# Tuning a nanobody against a PAAR domain-containing protein

Target, a PAAR domain-containing protein: MIHTDEPIMARLGDITDHGGKIVEATPDLTDEGISIALDGHLVACPRCGGKYPIIASGRRRHNGKRIAYIGDITTCGATLVRA

Starting binder, a 126-residue nanobody: QVQLQESGGGLVQAGGSLRLSCAASGSLSDILIMGWYRQAPGKEREFVAGILSSGSAFYADSVKGRFTISRDNAKNTVYLQMNSLKPEDTAVYYCAVIKLRSYYSDSDYLGLDIYWGQGTQVTVSS

Here is the predicted structure of the unmutated complex.
């Protein structure tokens, strides 16, 4: 896990430490052209089988849902990471 | 800061039922999810069921239709009703609380804290 002073928003296609991948994100909020993931958005997890929602810790909300960041987890216990 | 006390585990015959309880105490503000995970011998800990602070419940596919999670907000207690138990459900069941970490008040990333109970054994005989 790489720690950084600057928070990093999680985006469609970001990975997890379970080998999973974020497969749901909001189309109306992007970071460098890539859709931002929010609380409850799904992550496909090959280790745990199936898709699991993100538990997001972002201060800011978009459409009522907290923005997800690298370091947040899914309900199966996977951590969102940078590749 | 959060203490979790599990109860209700035990030995039961296949087809039987058990009800697990988990009482939370301590610093209970900003809880996002309370839930149950399990770990069978030689396997990794896996998600079983969770309940959001809103009352919405969600389940692993392997237990859907057989297990029901519920919450008593007044007691800060979560329950897992386990019906139609199978030998494959044998595991140590852990209560978990996931709460927002708010000590990074100047950051857009607030963080999460995860608290675990000590576990309660459920054994389902064939």
């Amino acid at each position: 896990m790489i720690h950084t002073d600057e928070p990093i928003m999680a985006r469609l296609g970001d990975i997890t430490d379970h080998g999973g991948k974020i497969v749901e994100a909001t189309p109306d909020l992007t970071d460098e052209g890539i859709s931002i993931a929010l609380d409850g958005h799904l992550v496909a997890c090959p280790r745990c089988g199936g898709k699991y929602p993100i538990i997001a810790s972002g201060r800011r909300r978009h459409n009522g849902k907290r923005i997800a960041y690298i370091g947040d987890i899914t309900t199966c216990g996977a951590t969102l990471v940078r590749a | 800061q959060v203490q979790l006390q599990e109860s209700g585990g035990g030995l039961v015959q296949a087809g039987g039922s058990l009800r697990l309880s988990c009482a939370a105490s301590g610093s209970l503000s900003d809880i996002l999810i309370m839930g149950w995970y399990r770990q069978a011998p030689g396997k990794e800990r896996e998600f079983v069921a969770g309940i959001l602070s809103s009352g919405s419940a969600f389940y692993a596919d392997s237990v859907k239709g057989r297990f029901t999670i519920s919450r008593d907000n007044a007691k800060n207690t979560v329950y897992l009703q386990m019906n139609s138990l199978k030998p494959e459900d044998t595991a140590v069941y852990y209560c978990a609380v996931i709460k927002l970490r708010s000590y990074y008040s100047d950051s857009d990333y607030l963080g999460l804290d995860i608290y675990w109970g000590q576990g309660t054994q459920v054994t389902v005989s064939s």

The site combines the target's strand residues Tyr52, Pro53 and Gly71 to Ile73 with loop residues, including Pro7, the stretch from Ile55 to Arg60, Tyr69 and Thr75. At the start, the binder's CDR3 runs along target Ser57 to Arg60, CDR1 rests on target Ile55, and CDR2 and the framework reach target Thr75. Numbering is sequential along each chain, with no antibody scheme applied.

All structures and outcomes here come from computational prediction of the interface, and none is measured. Each round makes its replacements in the current lead and is compared with it.

## CDR3 along the target's Ser57 loop, with CDR2 alongside

Round 1 changes binder Tyr109 to Phe and Gly111 to Val. Tyr109 packs on target Pro7, Tyr69 and Gly71, while the Gly111 backbone hydrogen-bonds to target Ser57. The sequence containing both is predicted to bind far more loosely, and no reliable pose emerges. Either the missing hydroxyl or a branched side chain in place of glycine could be responsible.

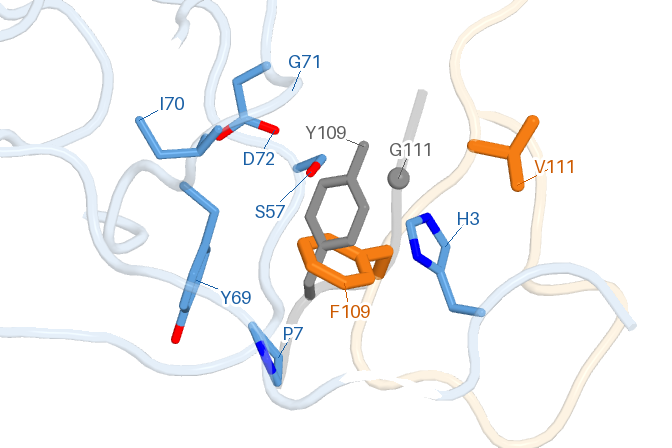
Tyr109 to Phe and Gly111 to Val near target Pro7, Ser57 and Tyr69, with old side chains gray, new ones orange and target residues blue. The close-ups each come from a single predicted structure, whose polar contacts are dashed; the discussion ignores those that don't recur across predictions.

Round 2 changes Tyr109 to Gly and Leu112 to Phe. Tyr109 has the contacts just described, and Leu112 lies against target Ile55, Ser57 and Ile73. This binder is a much weaker predicted hit than the current lead, with no settled placement. Removing a well-packed ring is a plausible cause, though the pair cannot be separated.

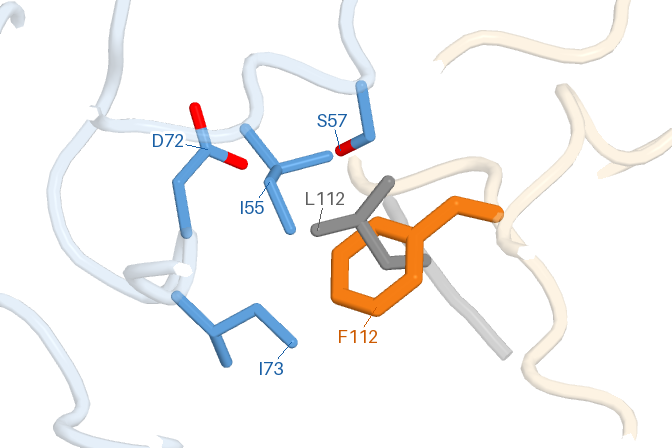
Leu112 to Phe with target Ile55, Ser57, Asp72 and Ile73.

Round 3 changes Ser107 to Arg and Leu110 to Thr. The Ser107 backbone bonds to target Arg59. Leu110 pairs backbones with target Ser57 and packs along Ser57 to Arg59. The variant is expected to bind far less tightly, and its pose is uncertain. Thr offers less nonpolar surface, and Arg may bring unwelcome positive charge near the target's arginines.

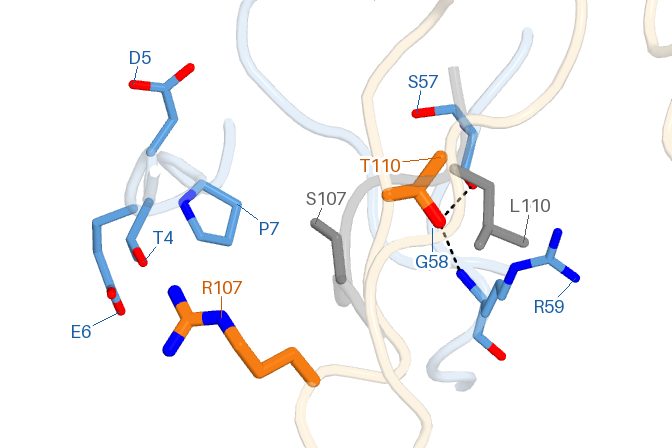
Leu110 to Thr and Ser107 to Arg with target Glu6, Pro7, Ser57 and Arg59.

Round 4 changes Phe58 to Trp in CDR2 and Leu100 to Gln in CDR3. The old residues touch target Thr75 and Ser57, respectively. The resulting sequence is predicted to bind much more loosely. With no trustworthy pose, crowding by Trp and lost nonpolar packing at binder position 100 are only guesses.

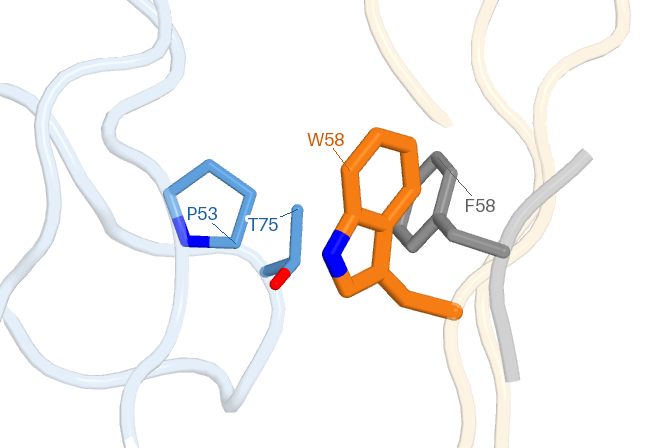
Phe58 to Trp with target Pro53 and Thr75.

Round 5 changes only Ser107 to Tyr, at a position that bonds to target Arg59 through its backbone. This binder is a weaker predicted hit than the current lead. The bond survives and the ring reaches target His3 and Pro7, but binder Tyr109 leaves target Gly71. The added bulk may disturb how the loop sits, outweighing the new packing.

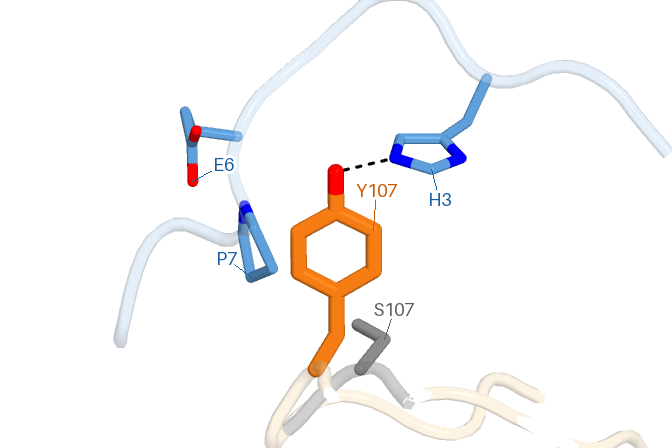
Ser107 to Tyr with target His3, Glu6 and Pro7.

Round 6 changes Gly111 to Tyr, where the backbone bonds to target Ser57. The variant is expected to bind far less tightly and has no dependable pose. The loop probably needs glycine's small size or backbone freedom here, which could also explain round 1.

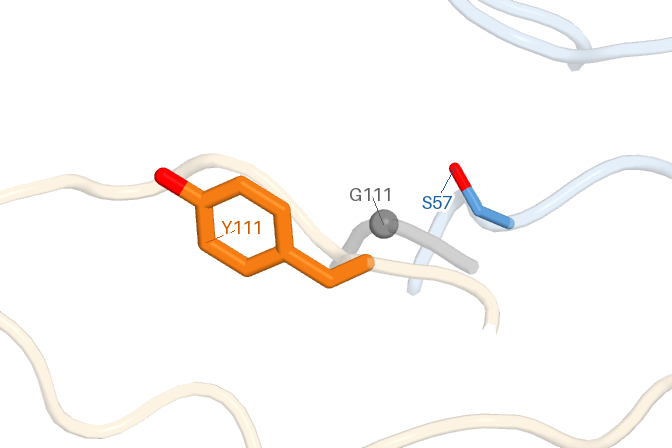
Gly111 to Tyr with target Ser57.

Round 7 changes Asp108 to Tyr. Asp108 pairs backbones with target Arg59, packs on target Arg60 and Tyr69, and forms a salt bridge with Arg60. The sequence containing Tyr108 is predicted to bind more loosely. The ring touches only target Pro7, and the pose shifts: binder Phe58 slides from target Thr75 to Gly40 and Pro53, while binder Ile33 and Ser107 lose their contacts. A large ring seems to pull this segment away from target Arg59. The starting design remains the current lead.

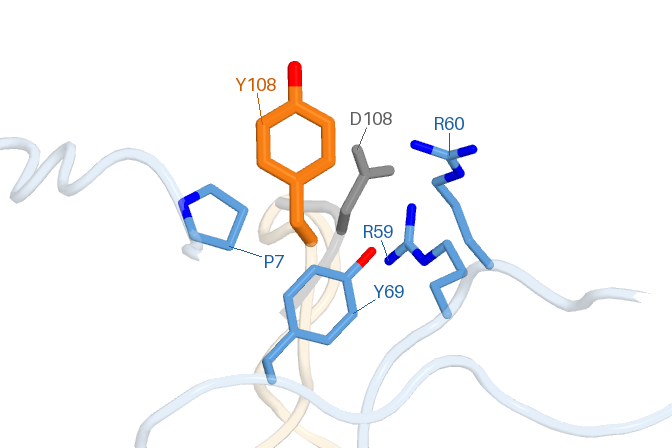
Asp108 to Tyr with target Pro7, Arg59, Arg60 and Tyr69.

## CDR1 beside Ile55, and CDR3 around Arg59

Round 8 changes Leu32 to Arg, Phe58 to Tyr and Asp106 to Phe. Leu32 packs on target Ile55, Phe58 on target Thr75, and Asp106 only grazes target Arg59. This binder is a stronger predicted hit and becomes the current lead, carrying all three forward.

Arg32 keeps target Ile55, adds a salt bridge to Asp39 and bonds to the Ala56 backbone, although it sits near the like-charged target Arg66. Tyr58 packs on target Pro53, Phe106 stays peripheral, and framework Tyr37 gains target Cys76. The new polar contacts may help, as may the ring against proline, but no replacement can claim the gain alone.

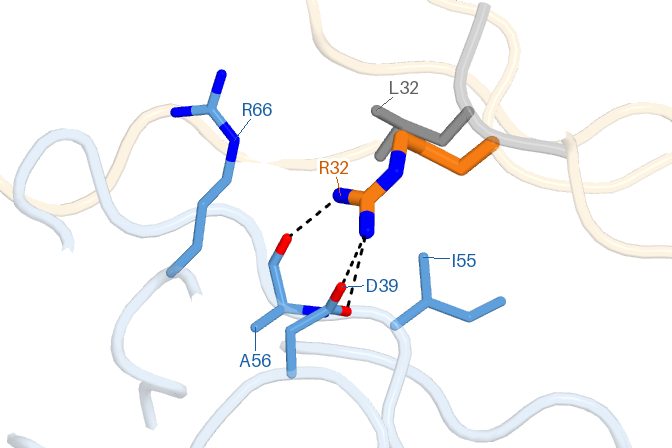
Leu32 to Arg with target Asp39, Ile55, Ala56 and Arg66.

Round 9 changes Leu100 to Tyr, Ser105 to Gln and Ser107 to Asn. Leu100 touches target Ser57, and both serines make backbone bonds to target Arg59. The variant is expected to bind far less tightly than the current lead. Tyr100 bonds to the target's Ala56 backbone and reaches Arg66, while binder Arg32 loses its own bond to Ala56, suggesting competition. Asn107 keeps its bond, but Gln105 loses steady contact and binder Tyr109 leaves target Gly71, so the cost may be shared.

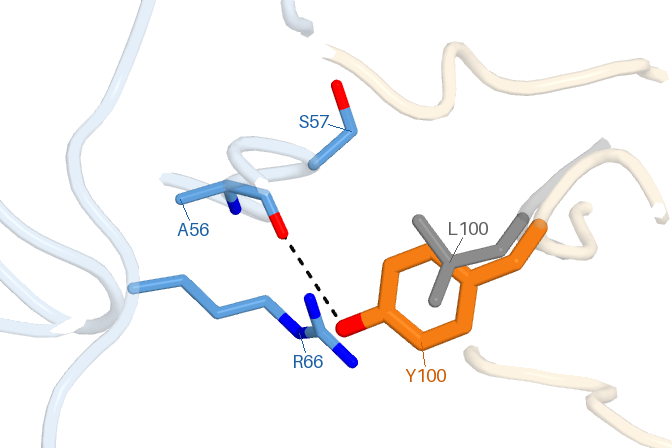
Leu100 to Tyr with target Ala56, Ser57 and Arg66.

Round 10 changes Ser105 to Ile and Ser107 to Phe, again replacing the serines bonded to target Arg59. The sequence containing them is predicted to bind more loosely. Phe107 keeps the backbone bond, but Ile105 disengages. Binder Asp108 gains target Pro7 while losing its salt bridge, and binder Tyr109 and Leu110 lose some packing. As in round 5, larger side chains seem to unsettle neighboring residues.

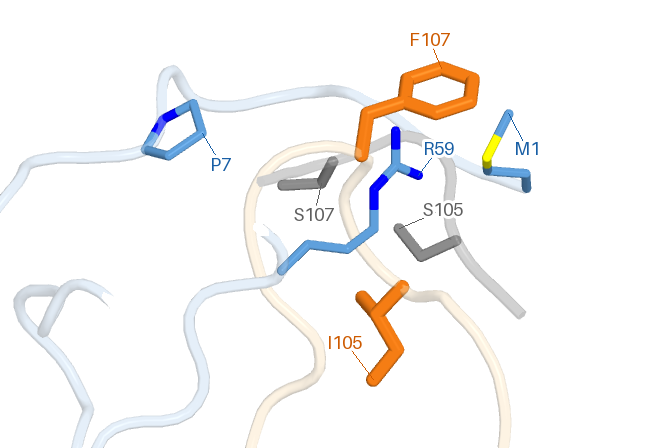
Ser107 to Phe and Ser105 to Ile with target Met1, Pro7 and Arg59.

Round 11 changes Leu52 to Ile, Ile98 to Leu and Leu110 to Pro. Binder Leu52 just brushes target Thr75, Ile98 packs on target Ile55, and Leu110 pairs backbones with target Ser57 while packing on it and Arg59. This binder is a much weaker predicted hit, with no convincing pose. Proline is the chemical suspect, since it lacks the backbone NH that such pairing can use, but it is not tested alone.

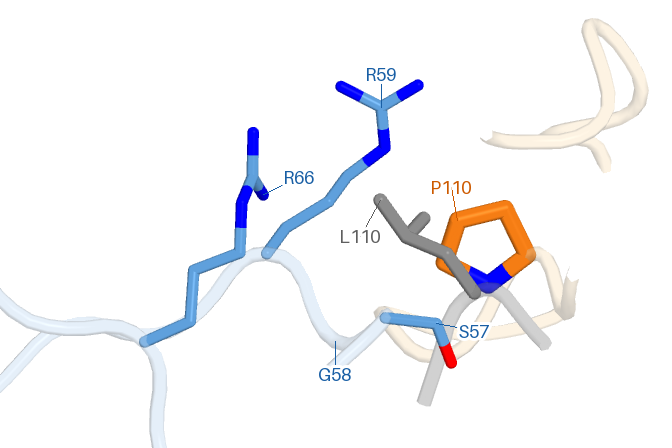
Leu110 to Pro with target Ser57, Gly58, Arg59 and Arg66.

## The patch between Ile55 and Thr75

Round 12 changes Ile33 to Met and Gly111 to Asp. Ile33 now spans target Ile55 and Thr75, and Gly111 bonds to target Ser57. The variant is expected to bind less tightly. Met33 keeps the same partners, whereas Asp111 has no steady contact, and binder Asp108 loses its salt bridge as the loop's contacts rearrange. That fits a preference for glycine at 111, though Met33 may contribute.

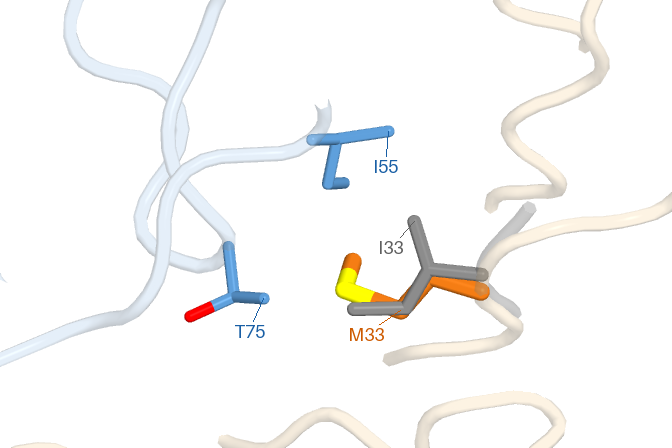
Ile33 to Met with target Ile55 and Thr75.

Round 13 changes only Ile33 to Tyr, between target Ile55 and Thr75. The sequence containing Tyr33 is predicted to bind more tightly and becomes the current lead. Tyr33 keeps both packing partners and adds a hydrogen bond to the Thr75 backbone. Tyrosine probably suits this spot because it pairs a broad ring with a polar tip.

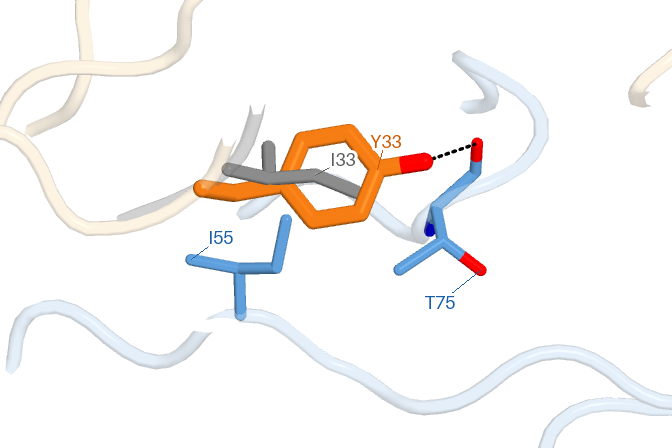
Ile33 to Tyr with target Ile55 and Thr75.

## CDR3 from Pro7 to Ile73, and its neighbors

Round 14 changes Ala57 to Thr, Asp108 to Pro and Leu112 to Phe. Binder Ala57 has no lasting contact, Asp108 holds target Arg59 and Arg60, and Leu112 touches target Ile55, Ser57, Asp72 and Ile73. This binder is a much weaker predicted hit than the current lead. Thr57 remains out of contact. Pro108 keeps the backbone pairing and trades the salt bridge for packing on target Pro7 and Tyr69. Phe112 loses target Ile73, and binder Arg32 and Tyr33 lose their bonds to the target backbone. These changes do not single out a cause.

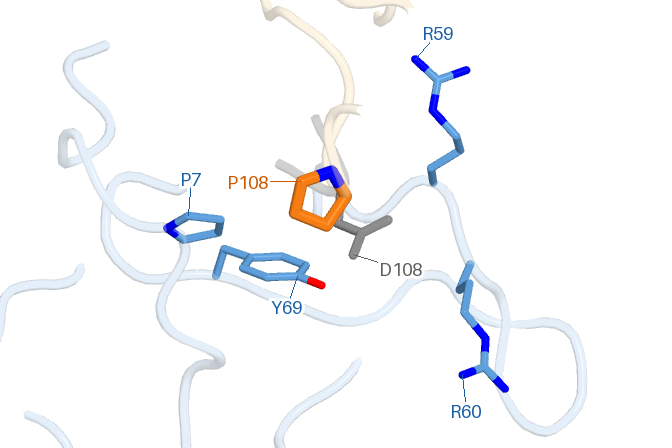
Asp108 to Pro with target Pro7, Arg59, Arg60 and Tyr69.

Round 15 changes Ile98 to Val and Asp108 to Pro. Ile98 packs on target Ile55, while Asp108 has its backbone pairing with target Arg59 and salt bridge to Arg60. The variant is expected to bind more tightly, and both replacements enter the current lead.

Val98 touches target Ile55 and Ile73. Pro108 again keeps the pairing and packs on target Pro7 and Tyr69, perhaps stiffening the loop in a useful shape. Binder Tyr33 loses its hydrogen bond, and the framework loses contact with target Cys76. Neither that bond nor the Arg60 salt bridge appears essential, and proline alone is unlikely to explain round 14.

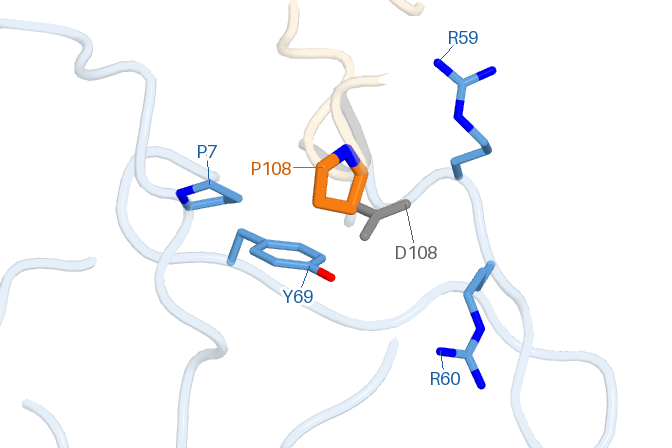
Asp108 to Pro with target Pro7, Arg59, Arg60 and Tyr69.

Round 16 changes Tyr103 to Phe, at a position with no stable target contact. The sequence containing Phe103 is predicted to bind about as tightly, so the current lead stays. Phe103 makes no steady contact either, which suggests the hydroxyl does little at the interface.

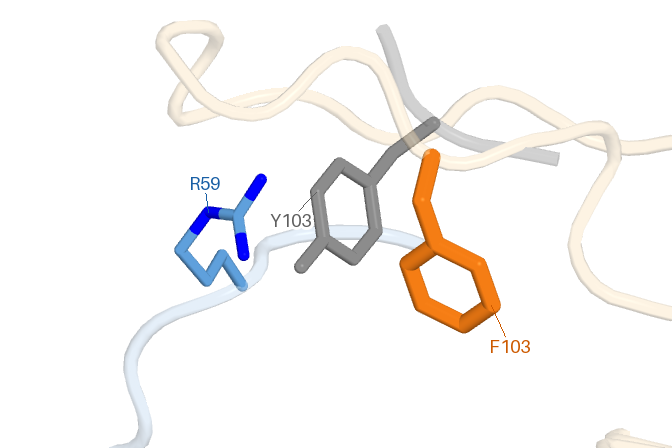
Tyr103 to Phe with target Arg59.

Round 17 changes Tyr33 to Ile and Leu112 to Ile. Tyr33 rests on target Ile55 and Thr75, and Leu112 on target Ile55, Ser57 and Asp72. This binder is a much weaker predicted hit. Ile33 keeps the same partners, Ile112 exchanges target Ile55 for Ile73, and binder Tyr37 loses packing on target Thr75. Undoing round 13 probably accounts for part of the drop, and Ile112 may fit poorly because it branches close to the backbone.

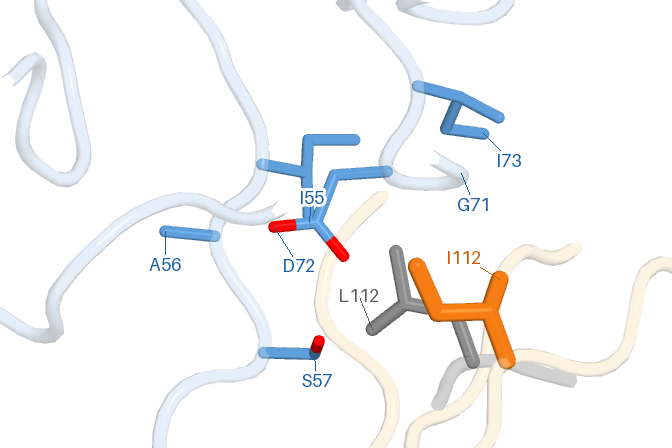
Leu112 to Ile with target Ile55, Ser57, Asp72 and Ile73.

Round 18 changes Arg32 to Leu and Leu112 to Phe. Arg32 has its salt bridge to target Asp39 and bond to Ala56, and lies against target Arg66. Leu112 touches target Ile55, Ser57 and Asp72. The variant is expected to bind more tightly and becomes the current lead.

Leu32 packs on target Ile55, Ser57 and Arg66, and Phe112 on target Ser57, Asp72 and Ile73. Relief of charge repulsion and broader coverage by the ring could both help. Phe112 also appears in rounds 2 and 14, so its value may depend on its companions. Binder Tyr109 leaves target Gly71 here too, so losing that contact cannot by itself explain earlier setbacks.

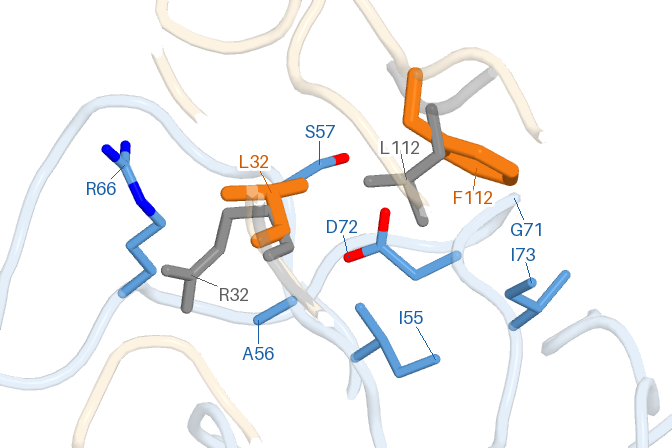
Leu112 to Phe and Arg32 to Leu with target Ile55, Ser57, Arg66, Asp72 and Ile73.

Round 19 changes Tyr104 to Gly and Ser105 to Tyr. Tyr104 has no steady contact, and the Ser105 backbone bonds to target Arg59. The sequence containing both is predicted to bind with essentially unchanged tightness and is not kept. Gly104 stays out of contact, Tyr105 only skims target Arg59, and binder Ser107 loses its bond as well. These outer backbone bonds seem to be dispensable in this setting.

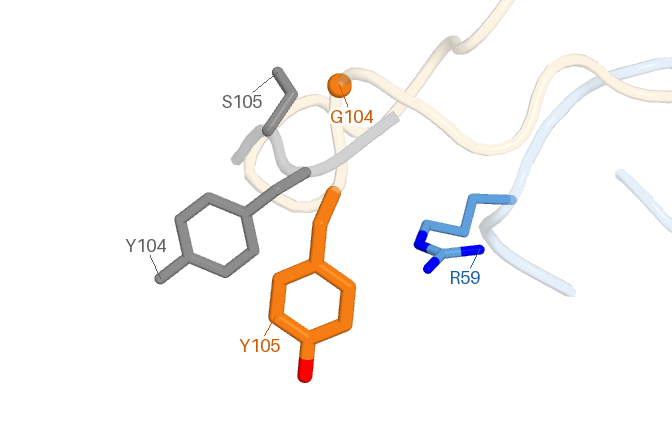
Ser105 to Tyr and Tyr104 to Gly with target Arg59.

## The whole interface

The best design is the one from round 18: QVQLQESGGGLVQAGGSLRLSCAASGSLSDILYMGWYRQAPGKEREFVAGILSSGSAYYADSVKGRFTISRDNAKNTVYLQMNSLKPEDTAVYYCAVVKLRSYYSFSPYLGFDIYWGQGTQVTVSS

Relative to the start, it carries Ile33 to Tyr, Phe58 to Tyr, Ile98 to Val, Asp106 to Phe, Asp108 to Pro and Leu112 to Phe, with position 32 back at Leu. It is predicted to bind far more tightly than the starting nanobody, and its modelled interface is confident.

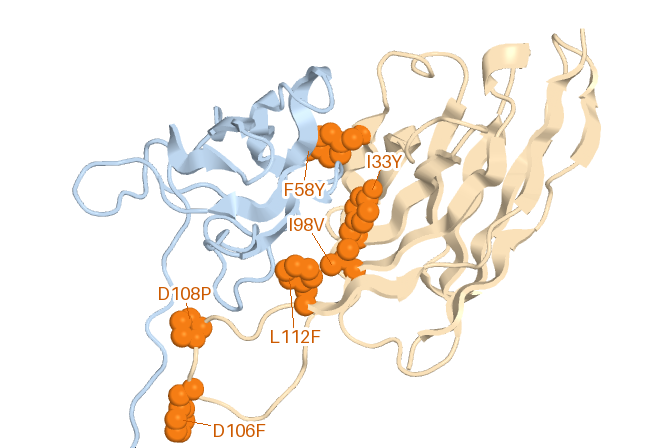
The final complex, with the target pale blue, the binder pale orange and side chains that differ from the start as orange spheres.

The predictions favor nonpolar and aromatic cover over target Ile55 and Ile73, supplied by binder Leu32, Tyr33, Leu52, Val98, Phe112 and Ile114. Tyr33 is the only gain shown in isolation. Binder Tyr37 and Phe47 hold target Thr75, and Tyr58 lies on target Pro53.

Along target Ser57 to Arg59, they favor a CDR3 that keeps its shape: a small Ser107, a Pro108 that pairs backbones with Arg59, leucines at 100 and 110, and glycine at 111. Binder Tyr109 packs on target Pro7 and Tyr69 and hydrogen-bonds to target Ser57 and Asp72, which argues for keeping both its ring and its hydroxyl. Binder positions 103 to 105 look more forgiving.

The models discourage bulk at binder position 107, tyrosine at 108 and replacing Gly111. Changes at 100, 109 and 110 also fare badly, though only ever in combination. Salt bridges to target Asp39 and Arg60 appear optional, and the predictions favor close packing on a well-seated loop over keeping them.